Interviewer: The target is an FtsK gamma domain-containing protein from Actinomycetes, possibly just one domain: MPDLITDDPDLNLAIRLVAEAQLGSPSFLARRMKIPFAAGVHFLDEMERRGIVGPADGSRARDVYVQVCAQCGRVGRRGFKTYPPGDFGGPALTVCASNTACRKRWPKRPDDEAGS

The starting binder is this nanobody: QVQLQESGGGLVQAGGSLRLSCAASGNTFSINLMGWYRQAPGKEREFVASILRFGTTNYADSVKGRFTISRDNAKNTVYLQMNSLKPEDTAVYYCAVGLLPRSPGDRPKTYWGQGTQVTVSS

Computed backbone of the complex, before any changes:
């Protein structure tokens, strides 16, 4: 499935924070990224233009239309599954539905990099 | 395999603070969820706090507002800042990490630390 990541690293971070928390809030972004509230609004407006979040609705958080893979970090509208927490007891995890595609985005292990 | 190293436990008076740390080493890329559990004598192990890869947190109701979980992905380390400690917080605290399976048929694995004692005197 396609990854909705951009060339802007700061926007990519904002997208992943919003997608993981499912919280399209300028104050949330401001706290998490340590940026001014207005910069948080700017990131959400940019996400709206890209179809990642819904429009501003007063002080309410905007709808979030994407998910992020807990494993590889891919952002997308579909192609995800949930793992139950198992014995861990935490929240369910959202990950890529395709394990093969997901693994291609994993960073190489130190052994893999050292062996070249 | 993943190895966990906990630190920061000890004895503290009620109202005090402690900061627990847990560093993960080994095949750490597959760690997607980090958290803390605790077990008091004669009680079942209970969830305290968890944190997702990008920082989304969950807390047990009994610790909300007093405990803060955080993680440093570059160091593969999770922290638990414990403020306003009460005697009821006395327990062995376990670091836990969740790993997603490499194979479709495998279940998610949880790795546990050996625990660090926290004792809160009245």
């Amino acid at each position: 499935m396609p990854d909705l990541i951009t060339d802007d690293p700061d926007l990519n971070l904002a997208i992943r924070l919003v997608a993981e928390a499912q919280l399209g809030s300028p104050s949330f972004l401001a706290r998490r990224m340590k940026i001014p509230f207005a910069a948080g609004v700017h990131f959400l407006d940019e996400m709206e233009r890209r179809g990642i979040v819904g429009p501003a609705d007063g002080s309410r958080a905007r709808d979030v239309y994407v998910q992020v893979c807990a494993q590889c970090g891919r952002v997308g509208r579909r192609g995800f599954k949930t793992y139950p927490p198992g014995d861990f007891g935490g929240p369910a995890l959202t990950v890529c539905a395709s394990n093969t595609a997901c693994r291609k985005r994993w960073p190489k292990r130190p052994d893999d990099e050292a062996g070249s | 395999q993943v190895q966990l190293q906990e630190s920061g436990g000890g004895l503290v008076q009620a109202g005090g603070s402690l900061r627990l740390s847990c560093a993960a080493s080994g095949n750490t890329f597959s760690i997607n969820l980090m958290g803390w559990y605790r077990q008091a004598p004669g009680k079942e192990r209970e969830f305290v706090a968890s944190i997702l890869r990008f920082g989304t947190t969950n807390y047990a109701d009994s610790v909300k507002g007093r405990f803060t979980i955080s993680r440093d992905n570059a160091k593969n380390t999770v922290y638990l800042q414990m403020n306003s400690l009460k005697p009821e917080d006395t327990a062995v605290y376990y670091c836990a990490v969740g790993l997603l399976p490499r194979s479709p048929g495998d279940r998610p694995k949880t790795y546990w630390g050996q625990g660090t004692q926290v004792t809160v005197s009245s």

How does it sit?

Designer: Structures and binding effects alike are computed, not measured. Numbering runs sequentially along each chain, without an antibody scheme. The binder's CDR2 hydrogen-bonds to target E20, with its F54 against target R16, V68 and G73. CDR1 reaches target A70, F88 and W106, while CDR3 meets target Q71, Y83 and V95.

Interviewer: What does T56N do in CDR2?

Designer: It scores below the start, which remains the parent sequence. Asparagine keeps threonine's bonds to target E20 and adds contacts with L17 and A21, so the contacts don't explain the loss.

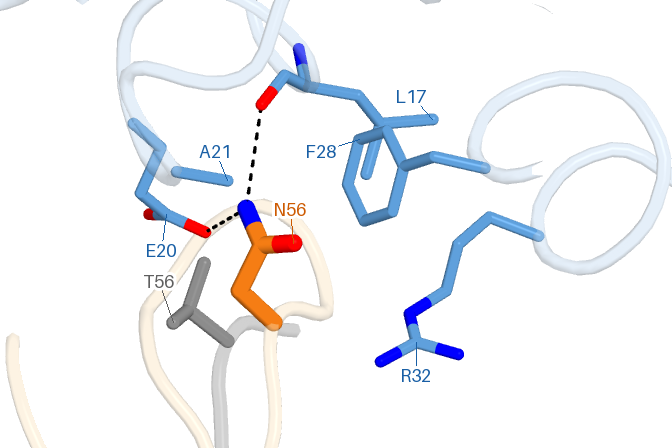
T56N, with the old side chain gray, the new one orange, and target L17, E20, A21 and R32 blue. Here and below, any dashes link polar atoms that lie close in one sampled model; a bond that most other predictions lack is treated as absent in the text.

Interviewer: And S103R, in CDR3?

Designer: Predicted binding is about unchanged, so serine stays. It has no steady contact here, and arginine only grazes target N99 and R103.

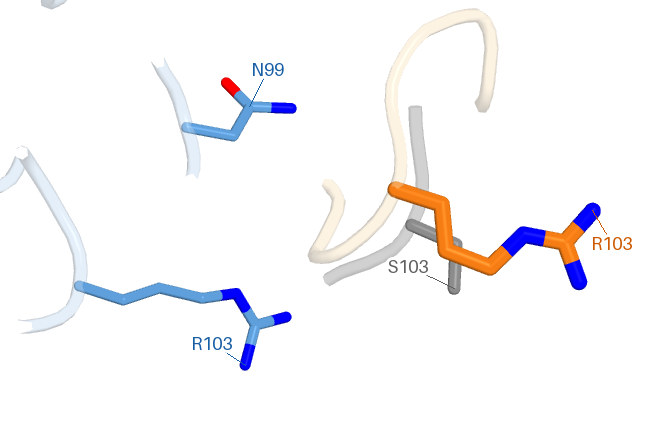
S103R with target N99 and R103.

Interviewer: What about R53H with G55Q, in CDR2?

Designer: A large predicted loss, and both are dropped. The original backbones hydrogen-bond to target E20, and binder R53 also bonds to target Q71. The mutant cannot be placed reliably, so the cause is unclear.

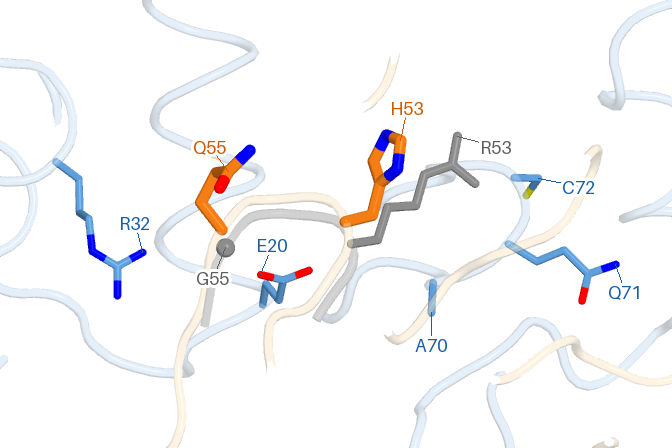
R53H and G55Q with target E20, R32 and Q71.

Interviewer: How does G98L fare in CDR3?

Designer: It scores level with the parent sequence and isn't kept. Glycine skims target F88; leucine rests against that loop's P85 and F88 without evident benefit.

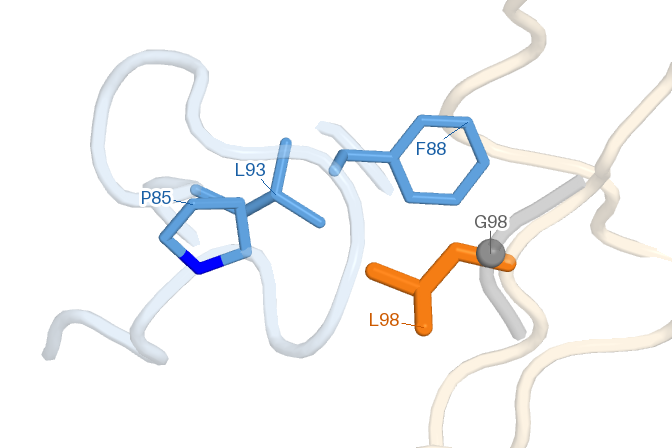
G98L with target P85, F88 and L93.

Interviewer: And the CDR1 mutations F29W and L33G?

Designer: Together they are predicted to diminish binding, and are discarded. Position 29 moves from target W106 to P107, while glycine gives up most of leucine's contact with target F88 and P91. Either could be responsible.

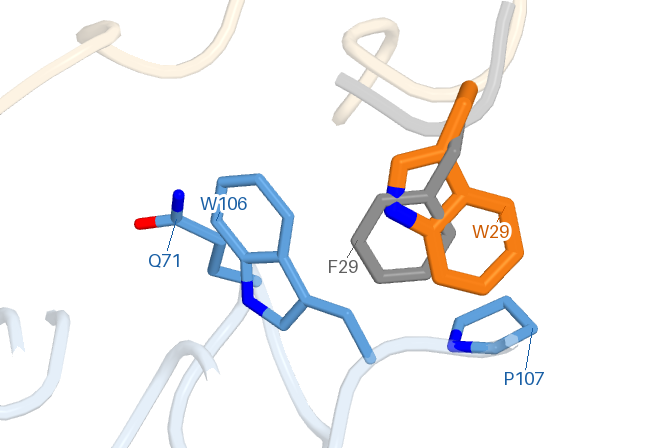
F29W with target Q71, W106 and P107.

Interviewer: What about L33P alone?

Designer: A predicted gain, making this the parent sequence. Proline trades target F88 and P91 for L93, and the binder shifts, bringing its I31 to target P107 and its F47 to target P91. Proline's restricted backbone may favor this seating.

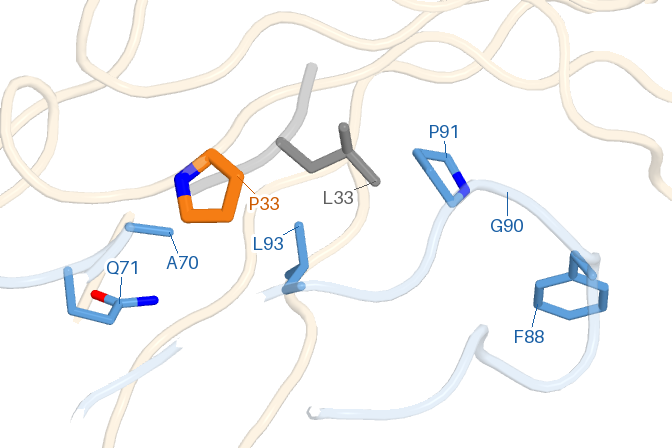
L33P with target F88, P91 and L93.

Interviewer: What does G55R do on that background?

Designer: There is no clear predicted change, so glycine stays. The backbone still bonds to target E20 and adds R32, but the binder moves and its F47 leaves target G90 and P91.

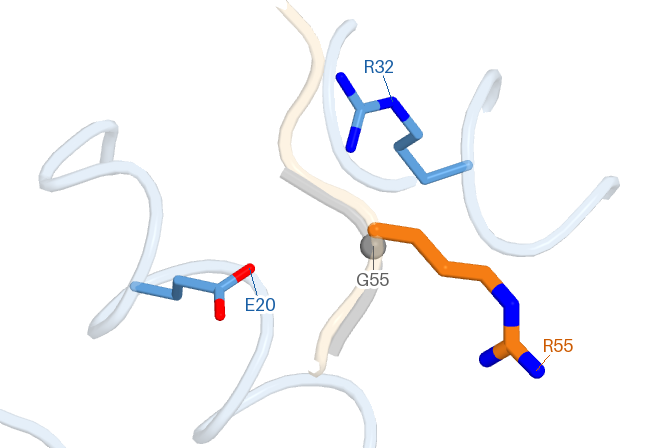
G55R with target E20 and R32.

Interviewer: And G98V?

Designer: It scores above the parent sequence and is carried forward. Where glycine only brushes target Q71, valine meets L93 on a target strand. Binder L100 also reaches that leucine, suggesting a snugger hydrophobic patch. The G98L trial lacks L33P, so it offers no direct comparison.

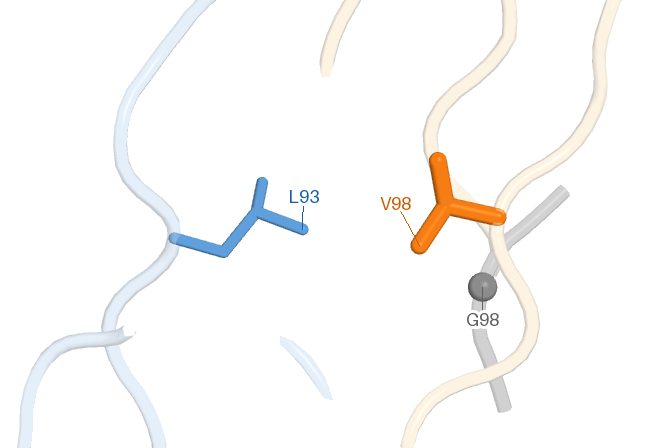
G98V with target L93.

Interviewer: What happens with R102P and P104D in CDR3?

Designer: The pair is predicted to boost binding, and both join the parent sequence. Proline leans on target R103, replacing arginine's backbone bond there and its contact with W106. Position 104, previously just near target N99, now hydrogen-bonds to target S98 and T100 and the backbone of N99 and T100. Aspartate suits such a helix start, where backbone NH groups are exposed, though neither mutation's contribution is isolated.

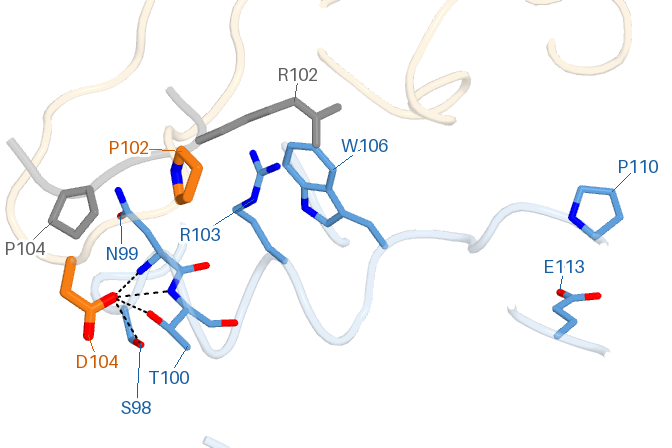
R102P and P104D with target S98, N99, T100, R103 and W106.

Interviewer: And P33N with F54Y?

Designer: A predicted loss; neither is kept. Asparagine retains target L93 but loses A70, while tyrosine preserves phenylalanine's contacts and adds a hydrogen bond to target R16. The trial cannot separate their effects.

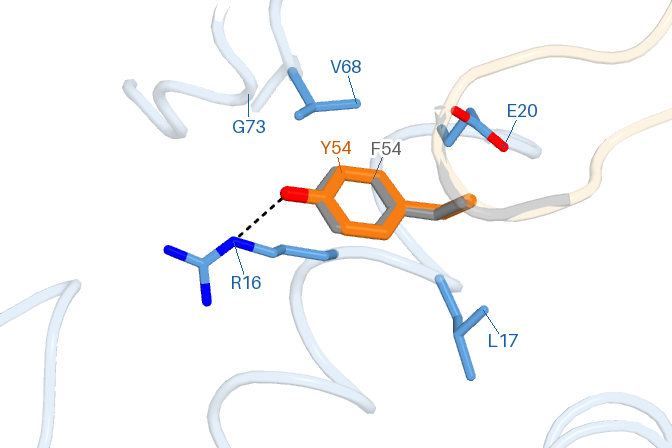
F54Y with target R16, E20, V68 and G73.

Interviewer: What about F54Q with CDR3's D106Y?

Designer: That scores far below the parent sequence, which stands. Glutamine keeps only target R16, losing E20, R32, V68 and G73, whereas position 106 retains its backbone bond to target N99. Losing the ring at 54 is the likelier cause, although the mutations come together.

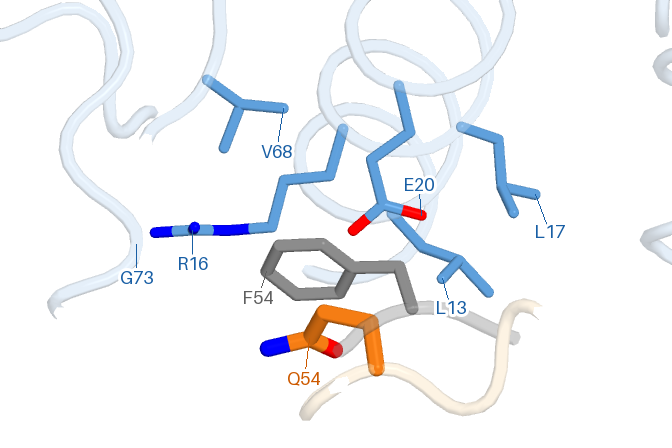
F54Q with target R16, E20, V68 and G73.

Interviewer: How do S50V in CDR2 and P102L fare?

Designer: They are predicted to diminish binding sharply, and are dropped. Valine sits more fully against target P91 than serine does, and leucine exchanges target R103 for W106. The binder shifts and its P33 loses target A70; either mutation might drive that.

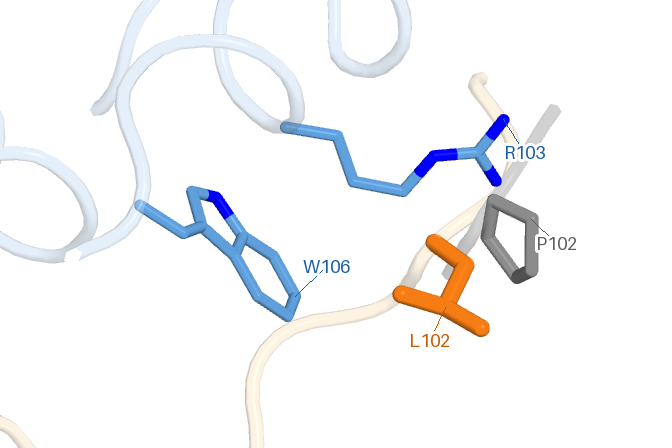
P102L with target R103 and W106.

Interviewer: And P101Y, in CDR3?

Designer: A large predicted loss, so proline remains. Tyrosine lies against target W106 and P107, and the backbone bond to target N99 disappears. Binder L100 also loses target N99, C102 and R103, suggesting the loop is drawn off that helix.

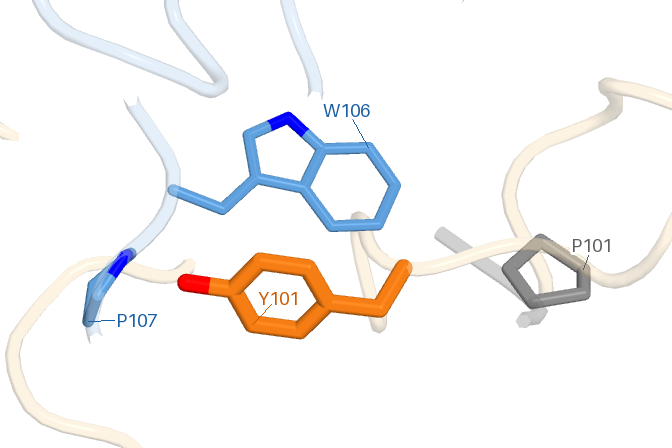
P101Y with target W106 and P107, the old binder overlaid on the new pose.

Interviewer: What about L100F with S103N?

Designer: The pair scores below the parent sequence and is set aside. Phenylalanine touches target Q71, L93 and V95 but loses leucine's helix contacts and backbone bonds. Asparagine keeps serine's backbone bond to target N99, while binder D104 loses its bond to target S98. Bulk at 100 is a plausible but unproven cause.

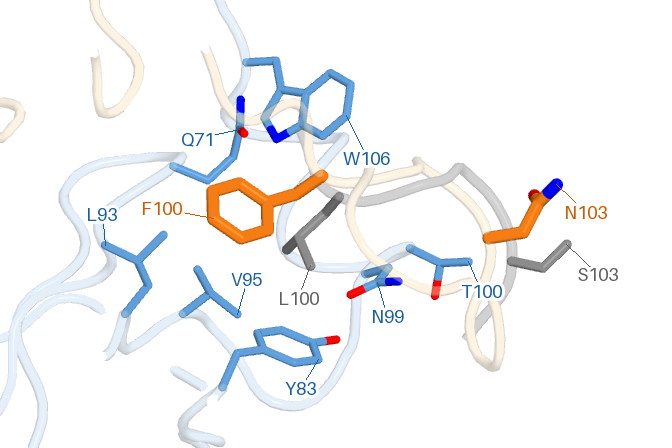
L100F and S103N with target Q71, L93, V95 and N99.

Interviewer: What does T28N do in CDR1?

Designer: Predicted binding hardly moves, and threonine stays. It lightly touches target W106, P107 and K108; asparagine just grazes P107.

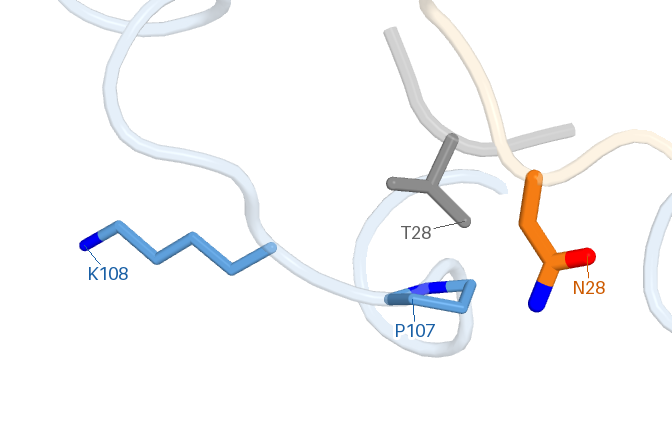
T28N with target P107 and K108.

Interviewer: And S103Y?

Designer: It scores far below the parent sequence and isn't kept. Tyrosine swaps the backbone bond to target N99 for contact with W106. The binder shifts, and its R45 and F47 lose contacts with target F88. Arginine's earlier neutrality comes before serine has that bond, so tolerance here probably depends on how the loop sits.

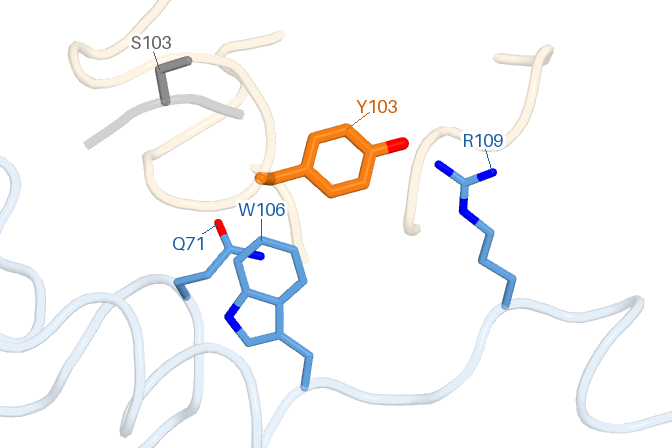
S103Y with target Q71, W106 and R109, the old binder overlaid on the new pose.

Interviewer: What about I31T, in CDR1?

Designer: It scores about the same, so isoleucine remains. Both look peripheral: isoleucine skims target Q71, and threonine target A70.

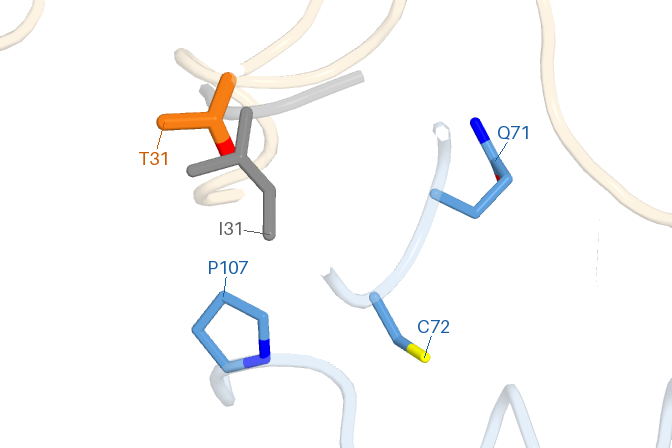
I31T with target Q71, C72 and P107.

Interviewer: Which design is best overall?

Designer: The one carrying L33P, G98V, R102P and P104D, which scores far above the start and has a confidently predicted interface: QVQLQESGGGLVQAGGSLRLSCAASGNTFSINPMGWYRQAPGKEREFVASILRFGTTNYADSVKGRFTISRDNAKNTVYLQMNSLKPEDTAVYYCAVVLLPPSDGDRPKTYWGQGTQVTVSS

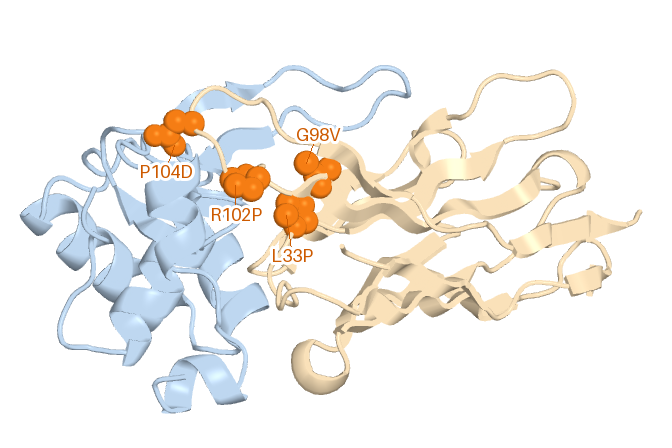
The final complex, target pale blue and binder pale orange, with side chains that differ from the start as orange spheres.

Interviewer: What does this target want from a binder?

Designer: The predictions favor a CDR2 whose backbone hydrogen-bonds to target E20, with phenylalanine at binder position 54 and threonine at 56. They favor compact nonpolar residues, binder P33 and V98, against target L93, and binder L100 between target V95 and the N99 helix. Binder P101, P102, a small S103 and an acidic D104 line that helix, while framework Y37, R45, F47 and W112 hold the target's F88 loop.

They argue against tyrosine at binder 101 or 103 and, less certainly, against removing the ring at 54 or changing 53 and 55 together. New contact with target W106 appears a poor trade for backbone bonds to target N99.